# An antibody Fv against actinorhodin polyketide synthase

The surface covered by this Fv, on actinorhodin polyketide synthase from Actinomycetes, was largely helical, with exposed aliphatic side chains bordered by acidic residues and arginines. Every structure and outcome here was computed, and no binding was measured.

Target sequence: MPGSSPFTLDHLRATLRAAAGADDISSLEGAIDDTEFVSLGYDSIALLETTSRIEREWSVSLDEQAMAAASTPRELVALVNAHLSAKTP

Starting Fv: VH: EVKLEESGGGLVQPGGSMKLSCAASGFTFSDYFMNWVRQSPEKGLEWVAEIFNKANDYAIYYAESVKERFTILRDDSKSSVYLQMNSLRAEDTGIYYCSRLGYGSGSRRAKGMDVWGAGTTVTVSS VL: DIQMTQSPTSLSASVGETVTITCRTSENPNAIRTWYQQKQGKSPQVLVYNIDILADGVPSRFSGSGSGTQYSLKINSLQPEDFGTYYCQHRFFETITFGGGTKLEIK

Predicted structure:
Amino acid sequence: MPGSSPFTLDHLRATLRAAAGADDISSLEGAIDDTEFVSLGYDSIALLETTSRIEREWSVSLDEQAMAAASTPRELVALVNAHLSAKTP
Amino acid sequence: EVKLEESGGGLVQPGGSMKLSCAASGFTFSDYFMNWVRQSPEKGLEWVAEIFNKANDYAIYYAESVKERFTILRDDSKSSVYLQMNSLRAEDTGIYYCSRLGYGSGSRRAKGMDVWGAGTTVTVSS
Amino acid sequence: DIQMTQSPTSLSASVGETVTITCRTSENPNAIRTWYQQKQGKSPQVLVYNIDILADGVPSRFSGSGSGTQYSLKINSLQPEDFGTYYCQHRFFETITFGGGTKLEIK
Repeated sequence: MPGSSPFTLDHLRATLRAAAGADDISSLEGAIDDTEFVSLGYDSIALLETTSRIEREWSVSLDEQAMAAASTPRELVALVNAHLSAKTP
Repeated sequence: EVKLEESGGGLVQPGGSMKLSCAASGFTFSDYFMNWVRQSPEKGLEWVAEIFNKANDYAIYYAESVKERFTILRDDSKSSVYLQMNSLRAEDTGIYYCSRLGYGSGSRRAKGMDVWGAGTTVTVSS
Repeated sequence: DIQMTQSPTSLSASVGETVTITCRTSENPNAIRTWYQQKQGKSPQVLVYNIDILADGVPSRFSGSGSGTQYSLKINSLQPEDFGTYYCQHRFFETITFGGGTKLEIK
């Protein structure tokens, strides 16, 4: 499907907001594709909360080594979509 | 006063089982991630297990050395976390601490394990 | 397994001296790096989190620093209550590793 991704940046934004809590809302509505997660205020625990929610909701398994390669929203979105493609018969 | 109190340690034979308990008070237990950390003279501090809060569906993680032998559990209604230990080995001997992962209200940044109990001693010996 | 080296393993110093303890780890983006102090016969207590942020109640003579593969704890003007064992910790996602510890003894 040209130009189509089942998991989108907007899906990631929603998940990141859920992991951040109410009082720690950062602006995730801009061009964040290539901003490193640490610069968005997300440490390794907050990212683990985020990826754990993605794993449950999207029925994918994301290992630590793969997640280490995904330092930006663009990279994480790509990683999730790669896993979704691999499990589709 | 924020407090964690471990119990259930003692002497056990290799291959045996033991369940540790940790009672929490002075904070909203259901909001926090909880950990077990053990200590021995040979290895110093060694992380054992972590259980996430209800908002994260109680996700559970184990150190490789204890995986499939140990089970971390929590009961928010009793403000308690537990560690069920099976197939115990001599290298499991140590002081077992319960700890809370500090996470400021509305903060995306962990503050480390900011509350620890006094520990309970587990001795695995013939 | 994270390759993690805490040095020195032990350190003798006099009251009033300045000491530095170092932890070397792999370079992992978003990793969380923390220091703990454990006094003899007590449980550990968090000292410095996120490399350089002092936990509540920790005296300003303690400071943390570091980047990349190395981070350090510095104690200026040692006091009698500072002797004990210090542990670094590195966390990357679900993997939590403590350093081997540094026993700080009075000379």

Numbering is sequential along each chain. Binder residues carry VH or VL, and all others are the target's. Each candidate was compared with the baseline, the best design up to that point.

## 1. VH 52, VH 59 and VL 32

The first candidate had tyrosine in place of VH Phe52, asparagine in place of VH Ala59 and histidine in place of VL Ile32. The phenylalanine had rested on Leu48, the alanine had grazed Ser52, and the isoleucine had covered Asp43, Ser44 and Ile45. The set was predicted to be severely deleterious, with no reliable pose. Added polarity may have spoiled the packing, though no substitution was isolated.

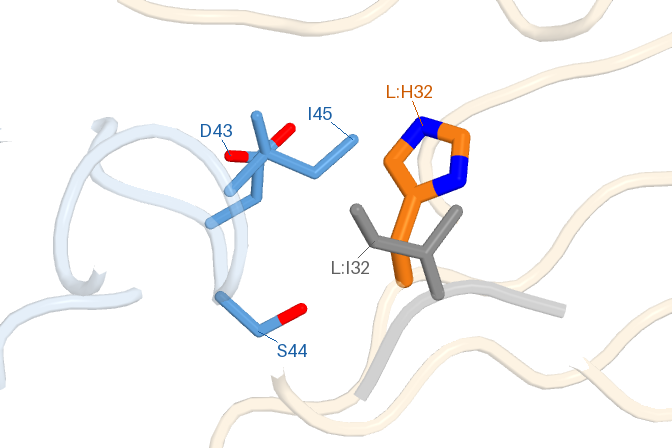
Histidine in place of VL Ile32 near Asp43, Ser44 and Ile45, with the old side chain gray, the new orange and the target blue. The close-ups each come from a single predicted structure, whose polar contacts are dashed; a bond that most other predictions lack is treated as absent in the text.

## 2. VL 93

Valine went in place of VL Phe93, in CDR-L3, which had lain against Leu47, Leu48 and Met67 while its backbone hydrogen-bonded to Ser44. This was predicted to impair binding greatly. No convincing complex formed, probably because short, β-branched valine could not fill that hydrophobic patch.

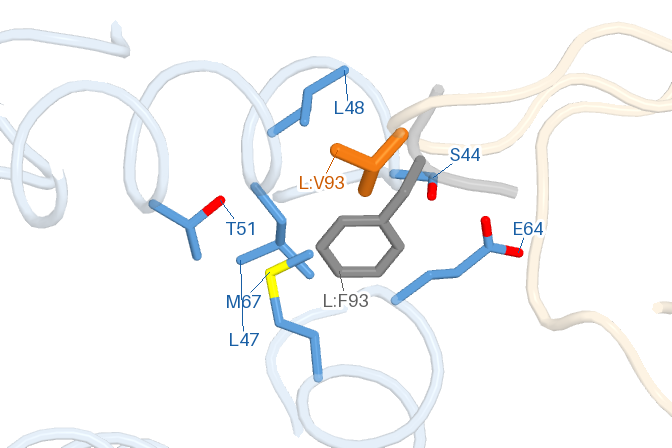
Valine in place of VL Phe93, overlaid on the earlier pose, with Leu47, Leu48 and Met67.

## 3. VH 52, VH 108 and VL 92

Glutamate in place of VH Phe52 came with serine in place of VH Arg108 and tryptophan in place of VL Phe92. The phenylalanines had contacted Leu48 and Glu64/Ala68, respectively. The arginine had paired with Asp24 and hydrogen-bonded to the Leu40 and Gly41 backbone. The candidate underperformed badly in silico and lacked a dependable pose. A carboxylate against Leu48 was one plausible culprit.

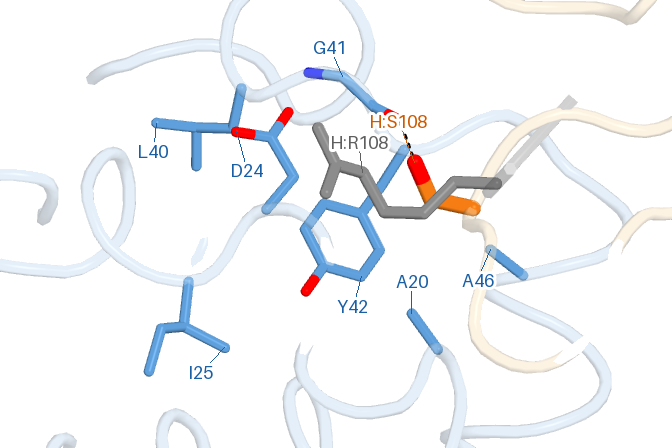
Serine in place of VH Arg108, near Asp24, Leu40, Gly41 and Tyr42.

## 4. VH 33, VH 109 and VL 91

This candidate carried valine in place of VH Phe33, asparagine in place of VH Arg109 and tyrosine in place of VL Arg91. VH Phe33 and VL Arg91 had both packed against Ile45, while VH Arg109 had skimmed Val38, Gly41 and Asp43. It was expected to be a far weaker binder. Docking became uncertain, perhaps because Ile45 was disturbed from both chains.

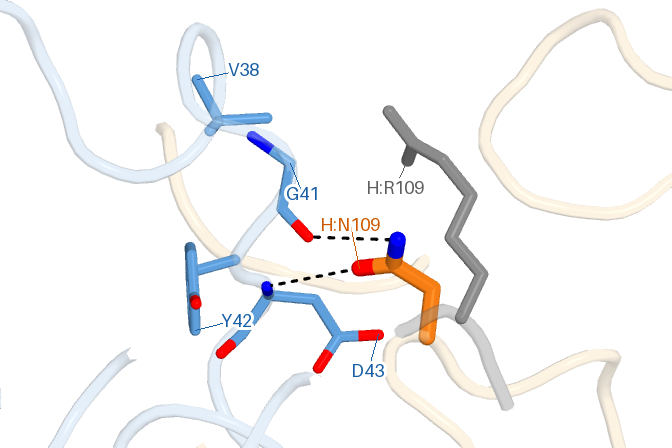
Asparagine in place of VH Arg109, beside Val38, Gly41 and Asp43.

## 5. VH 110

Leucine was put in place of VH Ala110, whose backbone in CDR-H3 had hydrogen-bonded to Asp43. It was predicted to be highly damaging, leaving no credible pose. So close a backbone approach probably left little room for leucine.

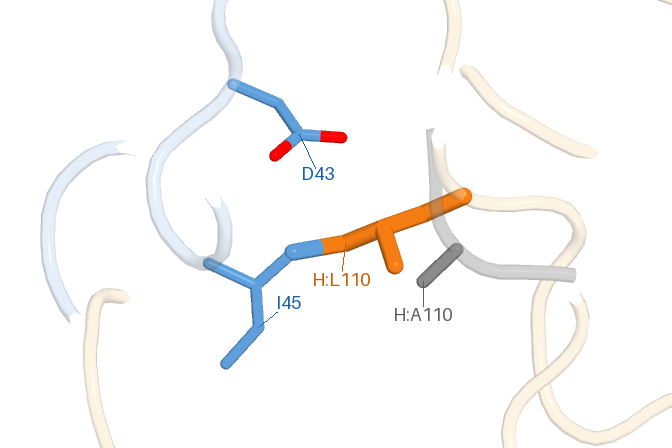
Leucine in place of VH Ala110, with Asp43 and Ile45.

## 6. VH 109

Tyrosine in place of VH Arg109 changed a residue only lightly touching Val38, Gly41 and Asp43. The substitution was predicted to be neutral. The ring just brushed Asp43, and VH Tyr103 gained packing against Ile45. The arginine's charge apparently mattered little. The baseline stood.

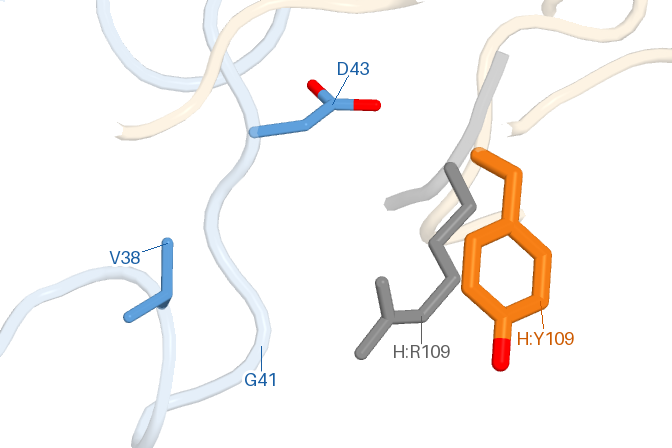
Tyrosine in place of VH Arg109, near Val38, Gly41 and Asp43.

## 7. VH 52 and VL 32

Proline in place of VH Phe52, the neighbor of Leu48, accompanied arginine in place of VL Ile32, which had spanned Asp43 to Ile45. The pair was predicted to be strongly deleterious and gave no trustworthy pose. Proline may have distorted CDR-H2, or arginine crowded its site.

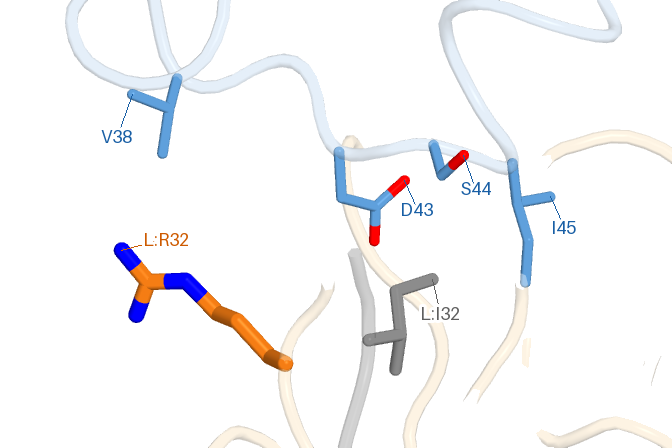
Arginine in place of VL Ile32, overlaid on the earlier pose, with Asp43, Ser44 and Ile45.

## 8. VH 108

Tyrosine went in place of VH Arg108, which had formed a salt bridge with Asp24 and packed against Ala20, Gly41 and Tyr42. This was predicted to be tolerated, without gain, and was not kept. The tyrosine merely grazed Gly41, and VL Phe92 lost its packing on Glu64. The arginine's network seemed dispensable, perhaps because solvent-exposed polar contacts yield little net energy.

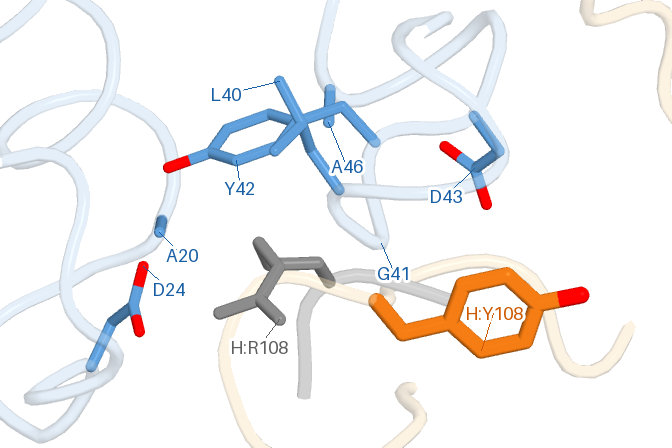
Tyrosine in place of VH Arg108, with Ala20, Asp24, Gly41 and Tyr42.

## 9. VL 94

Arginine in place of VL Glu94 reversed a charge that had sat near the target's Glu64. It was predicted to improve binding and became the baseline. The new residue's backbone hydrogen-bonded to Glu64, and relief of the acid-acid repulsion was the likeliest explanation.

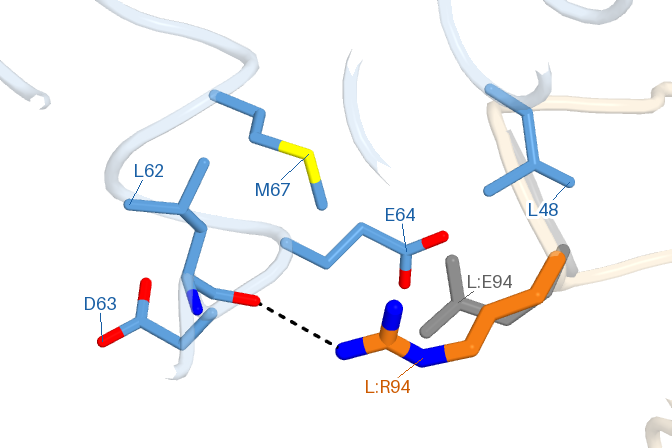
Arginine in place of VL Glu94, near Leu48, Glu64 and Met67.

## 10. VH 103 and VL 92

Glycine in place of VH Tyr103, which had barely reached Glu49, came with leucine in place of VL Phe92, which had covered Glu64 and Ala68. Together they were predicted to be neutral and were not retained. Glycine made no lasting contact and leucine only faint ones. VL Phe93 traded Leu48 for Ala68, and VH Arg108 picked up Asp23. Neither replaced ring appeared essential.

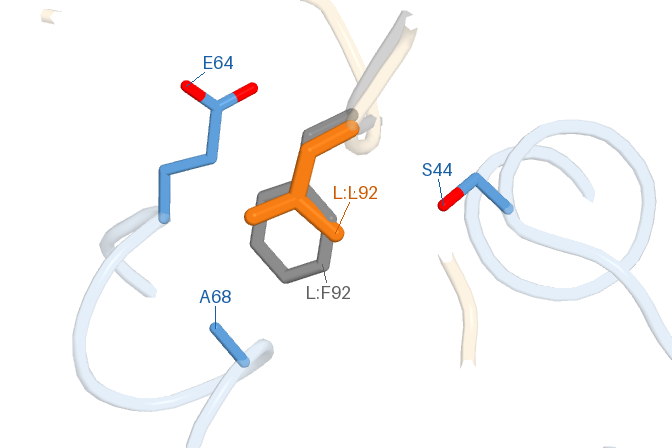
Leucine in place of VL Phe92, with Ser44, Glu64 and Ala68.

## 11. VL 29

Methionine was tried in place of VL Pro29, a CDR-L1 residue glancing off Val38. Predicted binding was essentially unchanged, and proline stayed. Methionine lightly touched Ala68, apparently remaining peripheral. Elsewhere, gains and losses may have cancelled: Ile45, for instance, lost VH Phe33 but gained VH Ala110.

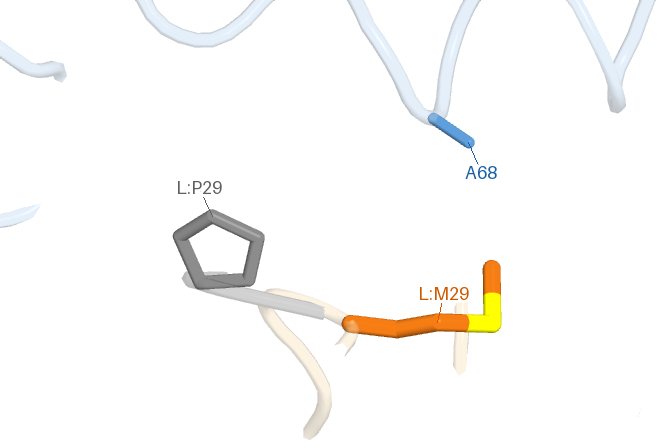
Methionine in place of VL Pro29 beside Ala68, with the old binder overlaid on the new pose.

## 12. VH 103

Arginine in place of VH Tyr103 put a positive charge where the ring had skirted Glu49. This was predicted to be neutral, leaving the baseline unchanged. A salt bridge to Glu49 did form, but may only have repaid the cost of desolvating both charges.

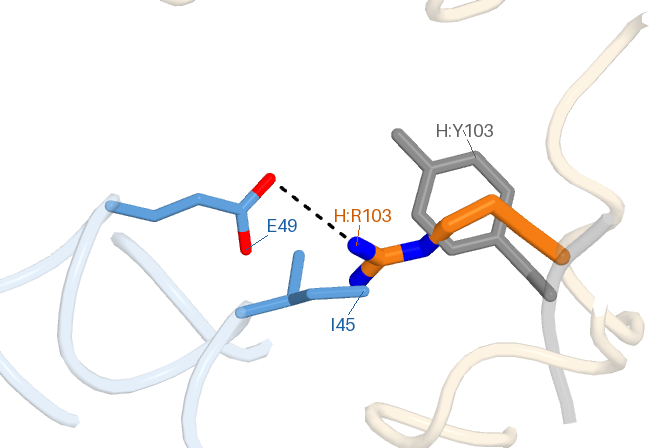
Arginine in place of VH Tyr103, with Ile45 and Glu49.

## 13. VH 56 and VL 53

Aspartate in place of VH Asn56, which had hydrogen-bonded to Glu49, was combined with asparagine in place of VL Ile53, which had no steady target contact. The candidate outperformed the baseline in silico and replaced it.

The aspartate formed a salt bridge with Arg53, possibly outweighing its proximity to Glu49, while VL Asn53 stayed clear of the target. VL Asn30 gained a hydrogen bond to the Tyr42 backbone, and VH Ala110 lost its bond to Asp43. Neither substitution was tested alone.

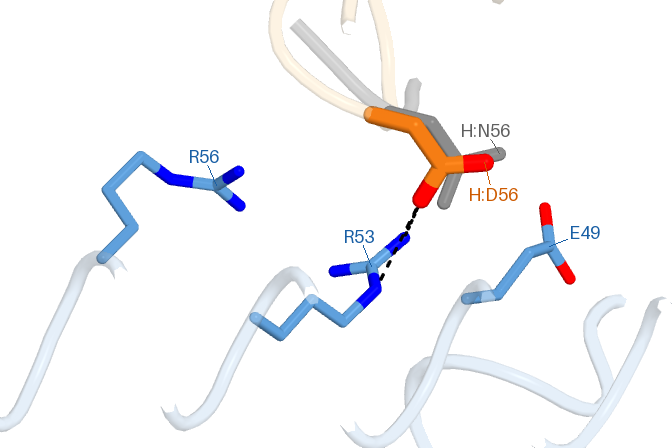
Aspartate in place of VH Asn56, with Glu49, Arg53 and Arg56.

## 14. VH 103, VL 92 and VL 94

This candidate had leucine in place of both VH Tyr103 and VL Phe92, and glutamate in place of VL Arg94. In this baseline the tyrosine had engaged Ile45 and Glu49, the phenylalanine Ala68, and the arginine Leu48, Glu55 and Glu64. It was expected to be a much weaker binder, and no firm pose emerged. Renewed repulsion from Glu64 probably contributed, though it could hardly explain everything, since the starting Fv had docked with that glutamate.

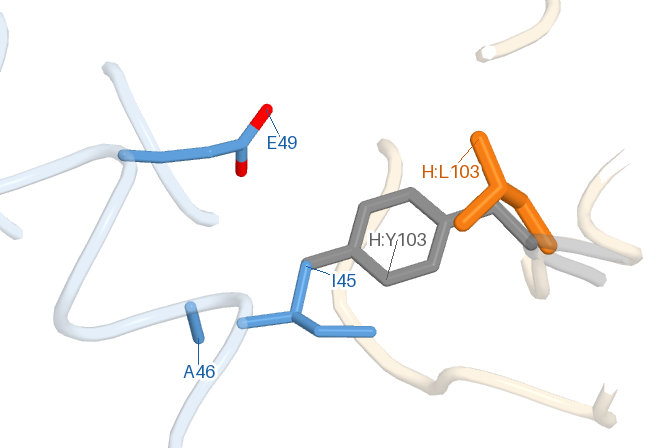
Leucine in place of VH Tyr103, overlaid on the earlier pose, with Ile45, Ala46 and Glu49.

## 15. VH 55, VH 56 and VH 57

CDR-H2 received lysine in place of VH Ala55, glutamine in place of VH Asp56 and lysine in place of VH Asp57. The alanine's backbone had bonded to Arg53, and the aspartates had paired with Arg53 and Arg56, respectively. The combination was predicted to impair binding. VH Gln56 still met Glu49 and VH Lys57 still met Arg56, but the salt bridges and backbone bond were gone. A basic loop presumably suited these arginines poorly.

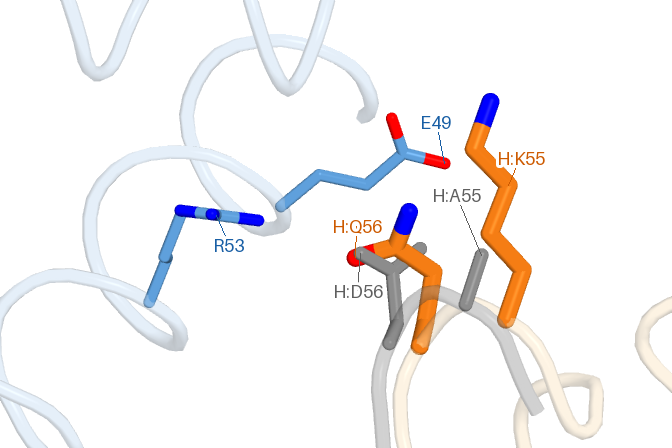
Glutamine in place of VH Asp56 and lysine in place of VH Ala55, with Glu49 and Arg53.

## 16. VH 110, VL 92 and VL 93

Serine in place of VH Ala110 came with leucine in place of both VL Phe92 and VL Phe93. The alanine had been grazing Asp43 and Ile45, VL Phe92 had rested on Ala68, and VL Phe93 had covered Leu47, Leu48 and Met67. The set was predicted to be advantageous and was kept.

VH Ser110 restored the backbone bond to Asp43, and VL Leu92 stayed on Ala68. VL Leu93 held the hydrophobic patch and added Ala68, suggesting that leucine had the reach valine lacked. VH Asp57 lost its salt bridge. Credit could not be assigned to any one substitution.

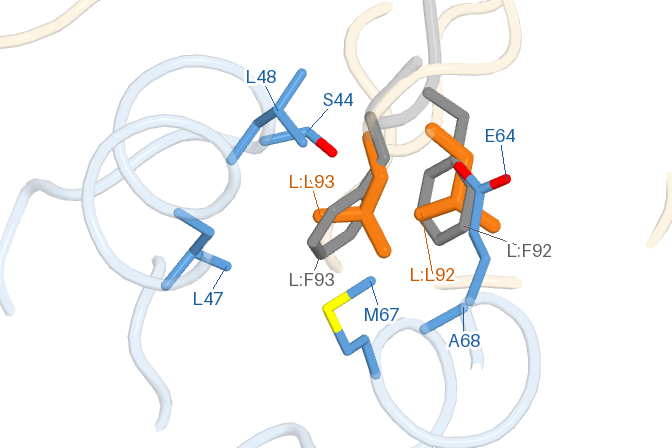
Leucine in place of VL Phe92 and VL Phe93, with Leu47, Leu48, Met67 and Ala68.

## The best design and what the target favors

Candidate 16 was the best overall, carrying VH Asp56 and Ser110 with VL Asn53, Leu92, Leu93 and Arg94. It was expected to be a far stronger binder than the starting Fv, although its modelled interface was only moderately certain.

Final Fv: VH: EVKLEESGGGLVQPGGSMKLSCAASGFTFSDYFMNWVRQSPEKGLEWVAEIFNKADDYAIYYAESVKERFTILRDDSKSSVYLQMNSLRAEDTGIYYCSRLGYGSGSRRSKGMDVWGAGTTVTVSS VL: DIQMTQSPTSLSASVGETVTITCRTSENPNAIRTWYQQKQGKSPQVLVYNIDNLADGVPSRFSGSGSGTQYSLKINSLQPEDFGTYYCQHRLLRTITFGGGTKLEIK

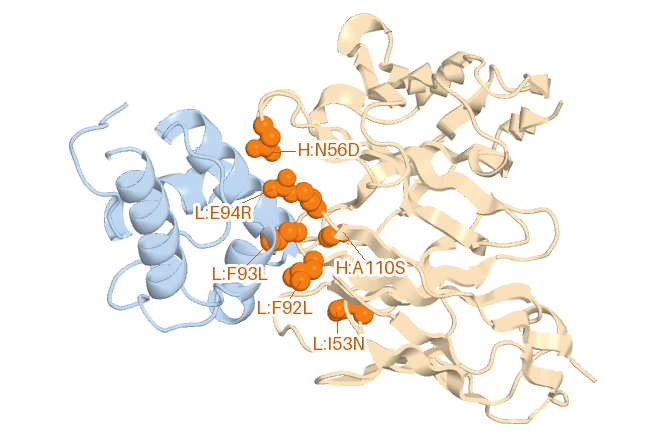
The final complex, with the target pale blue, the binder pale orange and side chains differing from the start as orange spheres.

The predictions favored hydrophobic cover for Ile45, Leu47, Leu48 and Met67, with leucine or phenylalanine at VL 93 and a small residue at VH 110, beside Asp43. VH Phe33, VH Phe52, VL Ile32 and VL Arg91 seemed worth preserving, although they were only altered in combinations. VH 103, VH 108, VH 109, VL 29 and VL 92 were more forgiving.

Charge was best matched locally, with arginine at VL 94 facing Glu64 and an acidic CDR-H2 facing Arg53 and Arg56. The predictions argued against valine at VL 93, bulk at VH 110, an acid at VL 94 and a lysine-rich CDR-H2.